The target is a glutaredoxin domain-containing protein from Fungi incertae sedis, possibly a single domain of it: MSRAALDKINQLIASNAVMVFSKSYCPYCRRAKGALDDLKVAYNALELDMTNDGSDLQAALKELTGQRTVPNIFIHQKHIGGCDDLLAGITNQSVQQLLTSKST

The starting binder is a nanobody (VHH) of 119 residues: EVQLLESGGGEVQPGGSLRLSCAASGFTFSGEYMSWYRQAPGKQREWVSVIMSDGDTEYAESVKGRFTISRDNAKNTLYLQMSSLRAEDTAVYYCAKYYYTSDDDYLYWGQGTLVTVKP

The two are predicted to dock like this:
């Protein structure tokens, strides 16, 4: 496990209310981003296939969350999961409730 | 085994139309998001469009209003209807499926079909 990769993941999660770890060619990542755009939600995305440390970061995400797949989504530092998890959370309003909650 | 066989490419005048087809086999076609990509000579492969398993669609901004992606789940076939073609649409077009394992993920695509929009 790379300590530098884990630190970078945690810093991105902590500094962004909505953080999406993504790959540019993944259609599920496109769908997740589209759903956030429809909600008018600001998010940050890191494209793991476009960074030199992308595979290290993906391994660190698996270590941290148990999820290796993209999209890998965090809202107010809470691990939401992937595309299906986000869409389900939008449908049942839990995502909207989390977005309006203050997190520190 | 997964197979994607593109067809329908050819030469066309600016403003013209073509319909591309992709015959798919070796997986449950109706359950998959299916995409078109293209690669112009000397350029990186770029995303064109996706059709989702529920039929929802998305397009790259450069092709919106001119291209229509569709699918026929009974025939395991993906389509791209292209109209108002421009010189910058000249490329090899690829039908693509996202594929992943426990350790990796990638796009799988066929050999492509060439579209040439000549002046």
């Amino acid at each position: 496990m790379s300590r530098a990769a884990l630190d970078k993941i945690n810093q991105l999660i902590a500094s962004n209310a909505v953080m999406v770890f993504s790959k540019s060619y993944c259609p599920y990542c496109r769908r997740a981003k589209g759903a956030l755009d429809d909600l008018k939600v600001a998010y940050n995305a890191l494209e793991l296939d476009m960074t030199n440390d992308g595979s290290d970061l993906q391994a660190a995400l698996k270590e941290l969350t148990g999820q290796r797949t993209v999209p890998n989504i965090f809202i107010h530092q809470k691990h939401i999961g992937g595309c299906d998890d986000l869409l389900a959370g939008i449908t049942n309003q839990s995502v909207q409730q989390l977005l309006t909650s203050k997190s520190t | 085994e997964v197979q994607l066989l593109e067809s329908g490419g050819g030469e066309v005048q600016p403003g013209g139309s073509l319909r591309l087809s992709c015959a798919a086999s070796g997986f449950t076609f109706s359950g998959e998001y299916m995409s078109w990509y293209r690669q112009a000579p000397g350029k990186q492969r770029e995303w064109v469009s996706v059709i989702m398993s529920d039929g929802d669609t998305e397009y790259a901004e450069s092709v919106k209003g001119r291209f229509t992606i569709s699918r026929d789940n009974a025939k395991n076939t993906l389509y791209l209807q292209m109209s108002s073609l421009r010189a910058e649409d000249t490329a090899v077009y690829y039908c693509a499926k996202y594929y992943y394992t426990s350790d990796d993920d990638y796009l799988y695509w066929g050999q492509g079909t060439l579209v040439t929009v000549k002046p």

The site centres on the target's Cys26-Pro27-Tyr28-Cys29 stretch, the classic glutaredoxin redox motif. Target residues Pro27, Tyr28, Arg30 and Arg31 are helical, while Lys23, Tyr25, Cys26, Arg68 and Val70 lie in loops. The nanobody meets the helical part with CDR1, CDR2 and framework Trp47, and its CDR3 reaches across the motif to the loops. Numbering is sequential along each chain and follows no antibody scheme.

Each variant makes one swap in the current lead, the best design so far. All structures and outcomes here are computed: a variant is judged by how its predicted interface scores, and nothing is measured in an assay.

The first swap is Tyr106Gln in CDR3, where the binder's tyrosine only grazes target Tyr25. The variant ranks lower than the starting design. Its placement on the target is too uncertain for any new contacts to be read. So faint an original contact does not explain the loss, though the ring may help to shape CDR3.

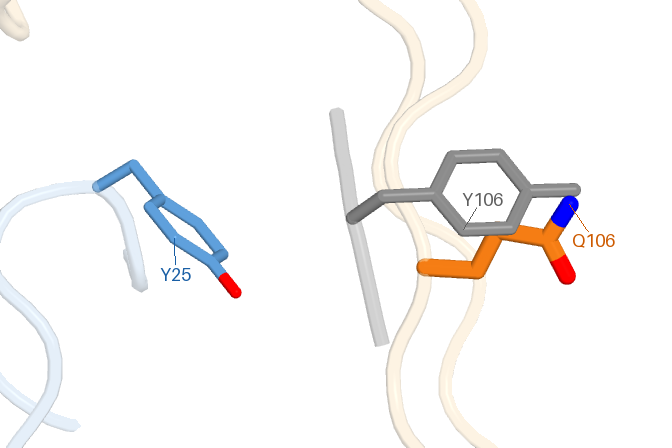
Tyr106Gln is shown beside target Tyr25, with the old side chain in gray, the new one in orange and the target residue in blue. Here and below, any dashes link polar atoms that lie close in one sampled model; the description keeps to bonds found in a majority of the models.

Next door, Asp105Gly removes a side chain that rests against target Lys23 and forms a salt bridge with it. Binder Asp105 also makes a backbone hydrogen bond to target Tyr25. Predicted affinity decreases, and no reliable complex emerges. Glycine has no charge to offer the lysine, and its flexibility may also unsettle the backbone bond.

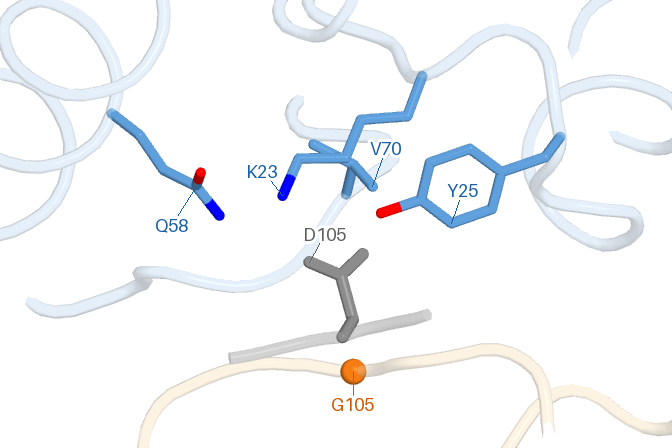
Asp105Gly is shown with target Lys23, Tyr25, Gln58 and Val70.

Asp105Lys reverses the charge of the same aspartate, the partner of target Lys23 and Tyr25. This variant scores below the starting design. Its binding geometry is unresolved, but a likely reason is that it gives up the salt bridge and brings like charges together.

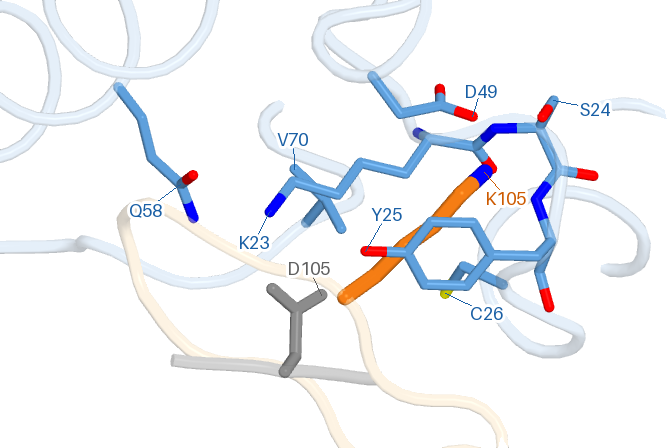
Asp105Lys, laid onto the earlier design's pose, appears among target residues including Lys23, Tyr25 and Asp49.

In CDR2, Glu58Trp puts a large aromatic ring in place of a glutamate that just brushes target Arg30. The swap is predicted to be damaging, and the nanobody cannot be placed with confidence. Tryptophan can stack against arginine, but here its bulk may not fit, or the negative charge may be useful near the target's arginines.

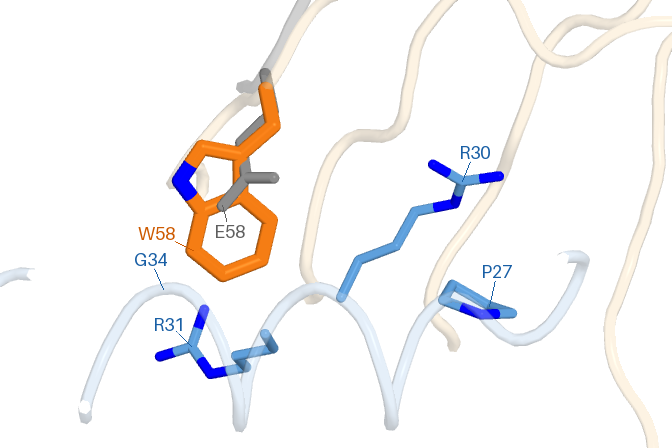
Glu58Trp is drawn with target Pro27, Arg30, Arg31 and Gly34.

Tyr33Trp enlarges a CDR1 residue that lies against target Pro27, Tyr28 and Arg31. It ranks worse than the starting design. There is no dependable model of the new contacts, although the broader indole ring plausibly crowds the target helix.

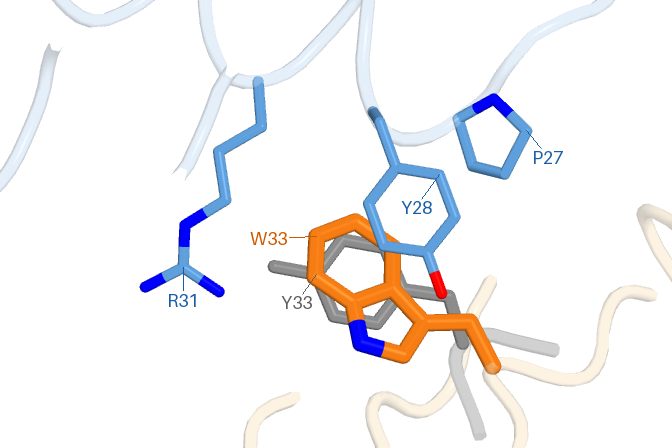
Tyr33Trp is shown next to target Pro27, Tyr28 and Arg31.

Back in CDR3, Asp105Trp exchanges the aspartate that engages target Lys23 and Tyr25 for a large, neutral side chain. The result scores below the starting design and has no trustworthy pose. Glycine, lysine and tryptophan differ widely, yet all lose ground here, so the simplest inference is that the missing carboxylate matters.

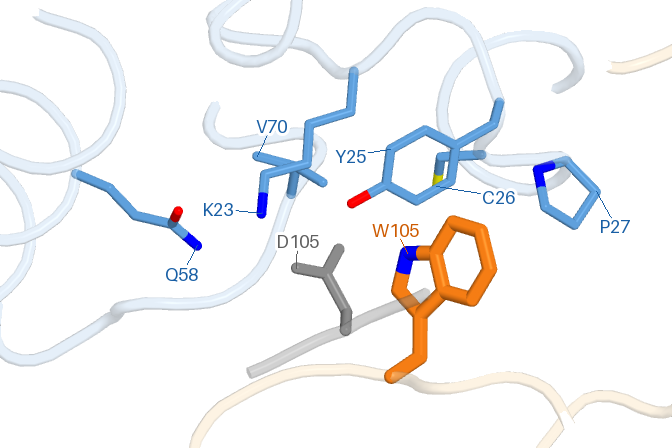
Asp105Trp appears with target residues including Lys23, Tyr25, Cys26 and Pro27.

Asp54Trp makes the same chemical change in CDR2, where the binder's aspartate forms a salt bridge with target Arg31. Predicted affinity decreases. The arrangement of the complex is uncertain, but whatever surface the ring offers the arginine apparently cannot replace the charge pair.

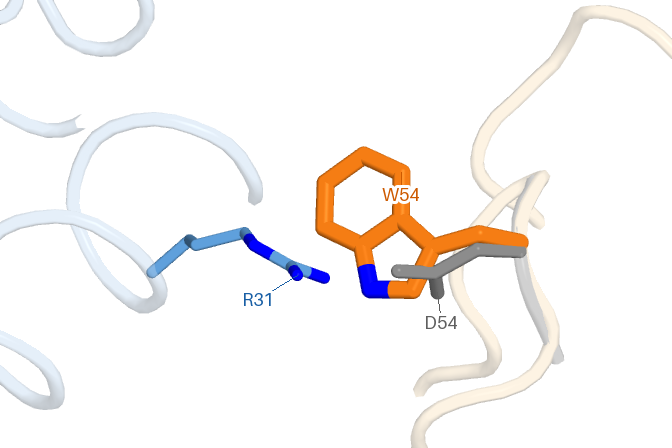
Asp54Trp, laid onto the earlier design's pose, is shown with target Arg31.

Leu107Gly takes away the CDR3 side chain that sits against target Tyr25. The variant ranks lower, with no well-defined position on the target. Leucine gives the tyrosine ring a nonpolar surface to lean on, and glycine probably leaves that ring more exposed while loosening the loop.

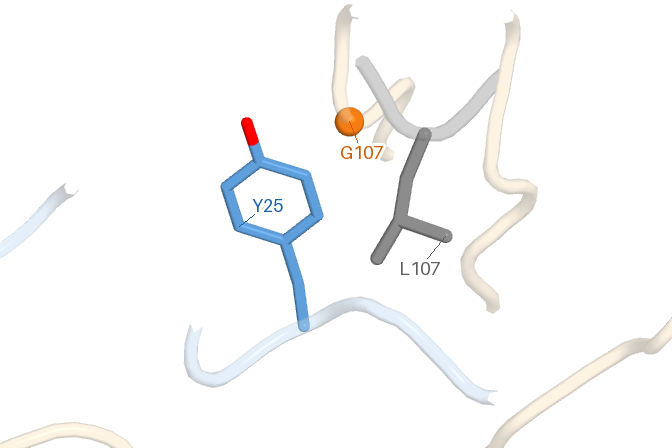
Leu107Gly is drawn beside target Tyr25.

Tyr98Val puts a short, branched side chain in place of the CDR3 tyrosine that spans target Tyr25, Cys26, Pro27 and Tyr28. This is predicted to be damaging, so the starting design remains the current lead. The new contacts cannot be assigned reliably. Valine is hydrophobic, but it probably lacks the reach and flat face needed to cover this stretch.

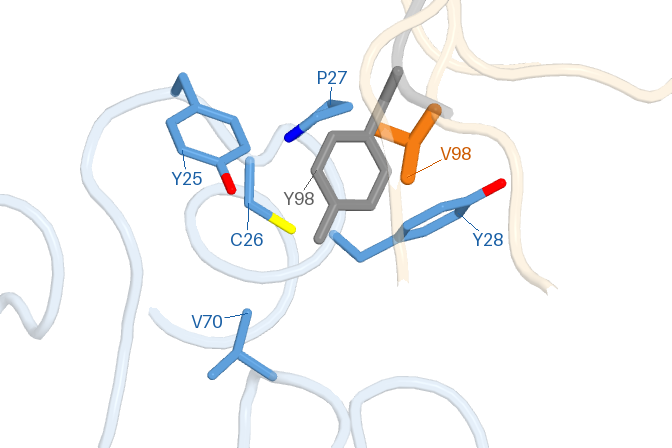
Tyr98Val is shown with target Tyr25, Cys26, Pro27, Tyr28 and Val70.

Met52Tyr replaces a flexible CDR2 methionine that lies along target Arg31. The variant ranks far higher and becomes the current lead. Binder Tyr52 keeps the contact with Arg31, and binder Glu58 now settles against target Arg30. A rigid ring with a polar tip may suit the arginine better and help to seat CDR2 on the helix, although these modest contact changes do not fully explain so large a gain.

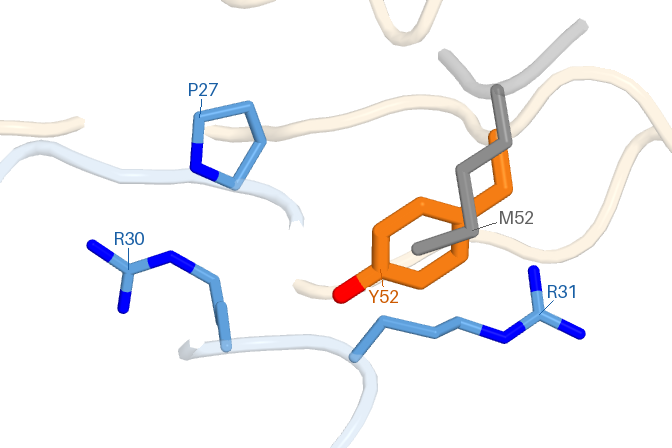
Met52Tyr is shown with target Pro27, Arg30 and Arg31.

Made on this new lead, Tyr52Phe removes only the hydroxyl from the ring touching target Arg31. Predicted affinity decreases sharply, and the pose becomes unreliable. An aromatic ring alone is evidently not enough. The hydroxyl seems important, but the current lead shows no hydrogen bond from it to the target, so the contacts leave its role unexplained.

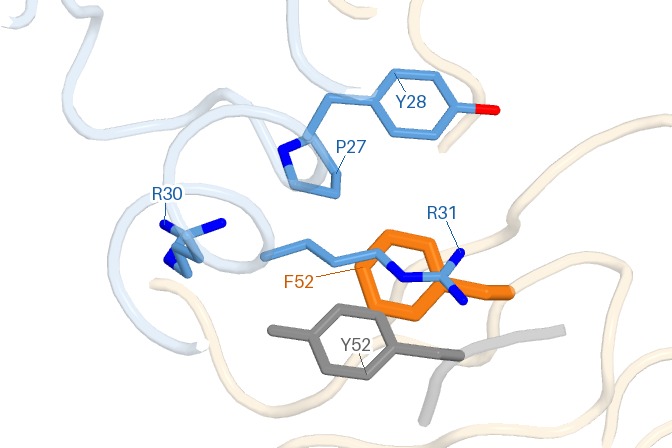
Tyr52Phe is drawn with target Pro27, Tyr28, Arg30 and Arg31.

Tyr98Phe trims the hydroxyl from the CDR3 ring covering target Tyr25 through Tyr28. The variant ranks worse than the current lead. Binder Phe98 touches the same target residues, and binder Tyr100 even gains a hydrogen bond to the backbone of target Val70. The contacts do not account for the drop, which shows that an added hydrogen bond need not mean a better design.

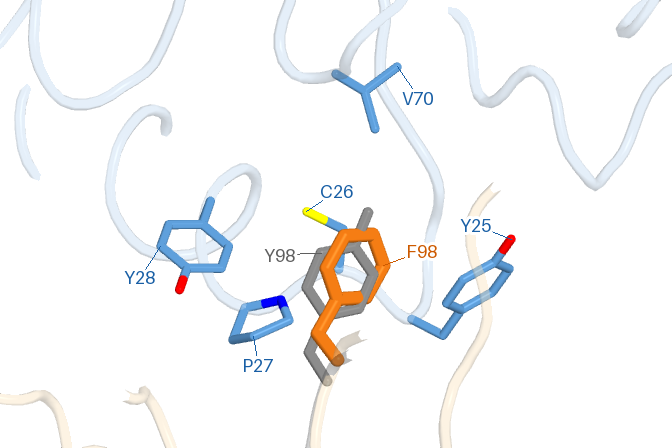
Tyr98Phe appears with target Tyr25, Cys26, Pro27, Tyr28 and Val70.

Tyr33Pro brings a compact, backbone-constraining residue into CDR1, replacing the tyrosine that meets target Pro27, Tyr28 and Arg31. It scores above the current lead and is carried forward together with Tyr52. Binder Pro33 still touches target Pro27 and Tyr28 but gives up Arg31. Meanwhile, binder Tyr52 now rests against target Pro27 and hydrogen-bonds to its backbone. The smaller residue probably makes room for Tyr52 to approach the helix, so the benefit may come through a neighbour.

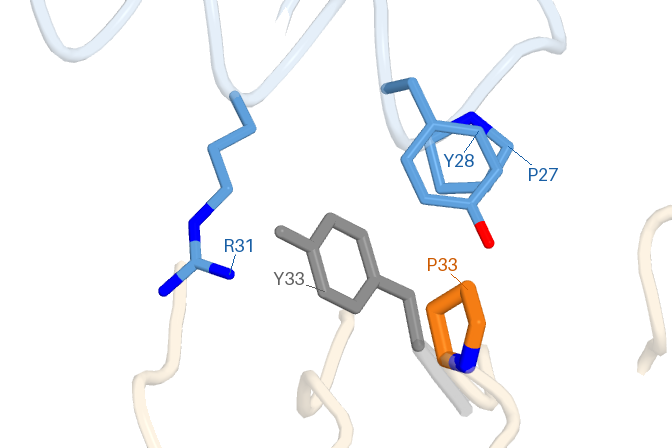
Tyr33Pro is shown beside target Pro27, Tyr28 and Arg31.

Leu107His sets a polar ring where the binder's leucine contacts target Tyr25. This variant ranks far lower than the current lead. Histidine keeps the contact and adds a hydrogen bond to the backbone of Tyr25, so the contacts alone would suggest a gain. Partly burying a polar group may cost more than the bond returns. Taken with the glycine result, this points to a need for nonpolar bulk.

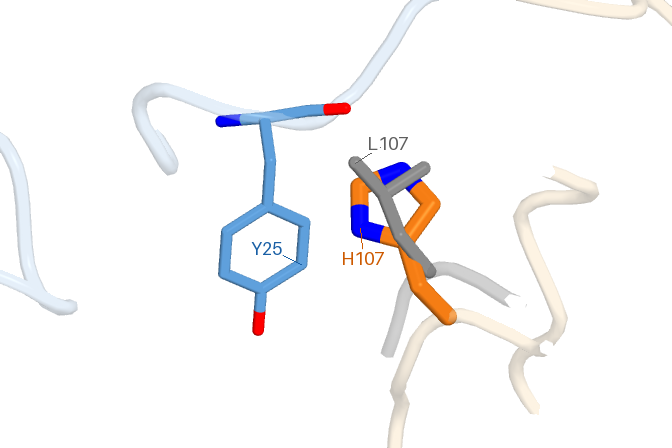
Leu107His is drawn next to target Tyr25.

Ser102Glu adds a negative charge to CDR3. Binder Ser102 makes a backbone hydrogen bond to target Arg68 in the starting design, but only skims that residue in the current lead. The swap is predicted to be tolerated, ranking about the same, and is not carried forward. Glutamate makes only glancing contact with target Lys62 and Arg68. The charges are complementary, but they probably stay too distant or too exposed to water to matter.

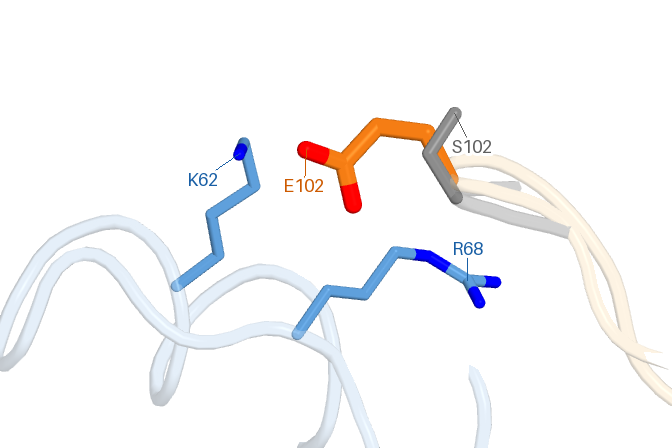
Ser102Glu is shown with target Lys62 and Arg68.

Tyr52Phe now comes up with Pro33 in place, where the binder's tyrosine touches target Pro27 and Arg31 and hydrogen-bonds to the Pro27 backbone. The variant scores below the current lead. Phenylalanine lies against target Pro27, Tyr28 and Arg31, but the hydrogen bond is gone, and binder Glu58 loses its contact with target Arg30. The hydroxyl probably helps to hold CDR2 in position here. Tyrosine is preferred in both settings, though the penalty is smaller this time.

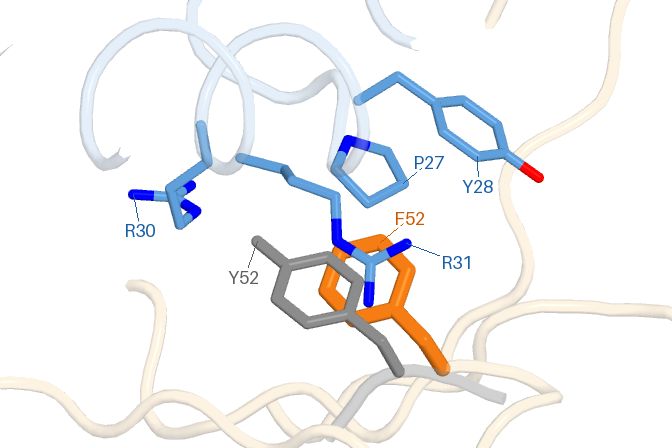
Tyr52Phe is shown among target Pro27, Tyr28, Arg30 and Arg31.

Pro33Asp places a small acid at the CDR1 position that touches target Pro27 and Tyr28. It ranks far worse than the current lead, and no convincing complex is predicted. Although target Arg31 is nearby, the carboxylate would probably face the largely nonpolar rings of Pro27 and Tyr28, and the loop also loses proline's constraint. Small size alone does not seem to satisfy this position.

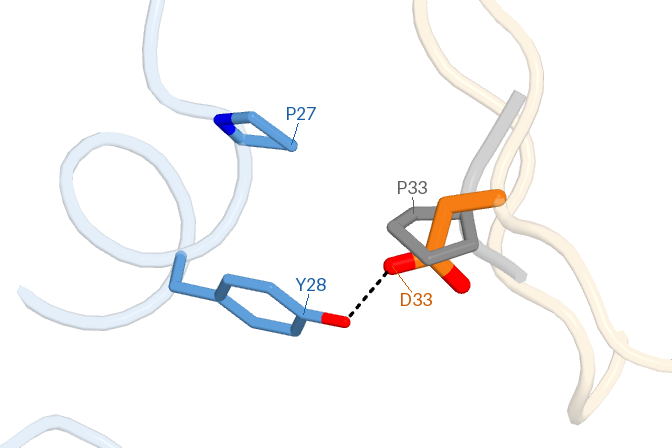
Pro33Asp is drawn beside target Pro27 and Tyr28.

The best design overall carries Met52Tyr and Tyr33Pro: EVQLLESGGGEVQPGGSLRLSCAASGFTFSGEPMSWYRQAPGKQREWVSVIYSDGDTEYAESVKGRFTISRDNAKNTLYLQMSSLRAEDTAVYYCAKYYYTSDDDYLYWGQGTLVTVKP

It ranks far above the starting design, and its interface is predicted with moderate confidence.

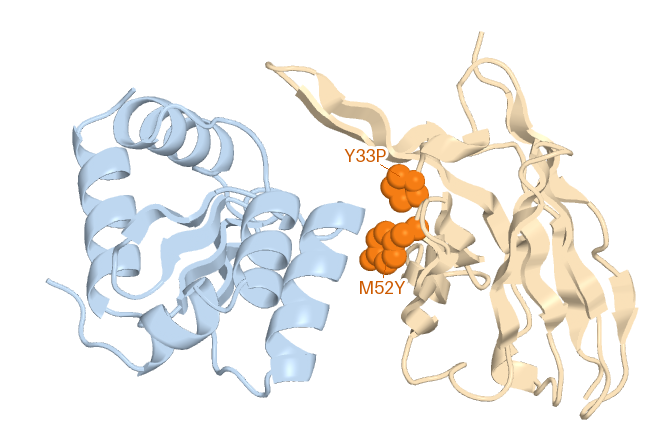
The whole final complex is shown with the target in pale blue, the binder in pale orange and the changed side chains, Pro33 and Tyr52, as orange spheres.

Against the target helix, the predictions favor a binder with tyrosine at position 52, its ring against target Pro27 and Arg31 and its hydroxyl available to the Pro27 backbone. Beside it they favor compact, nonpolar proline at position 33. In CDR3, they favor tyrosine at 98 to cover target Tyr25 through Tyr28, and a nonpolar side chain such as leucine at 107 against target Tyr25.

Around this core, the predictions favor acids next to the target's basic residues: binder Asp105 with Lys23, Asp54 with Arg31, and Glu58 against Arg30. In the final model, binder Asp56 also forms a salt bridge with target Arg31 and binder Trp47 touches target Arg30, though no variant tests either. Binder Tyr106 is preferred to glutamine despite its slight contact, while an extra acid at 102 makes little difference.

The changes to avoid, on these predictions, are removing or reversing the paired acids, putting tryptophan at binder positions 33, 54, 58 or 105, and dropping the hydroxyl at 52 or 98. The same goes for shrinking 98 or 107, and for setting a charge at 33 or a polar ring at 107, where the target presents its own rings.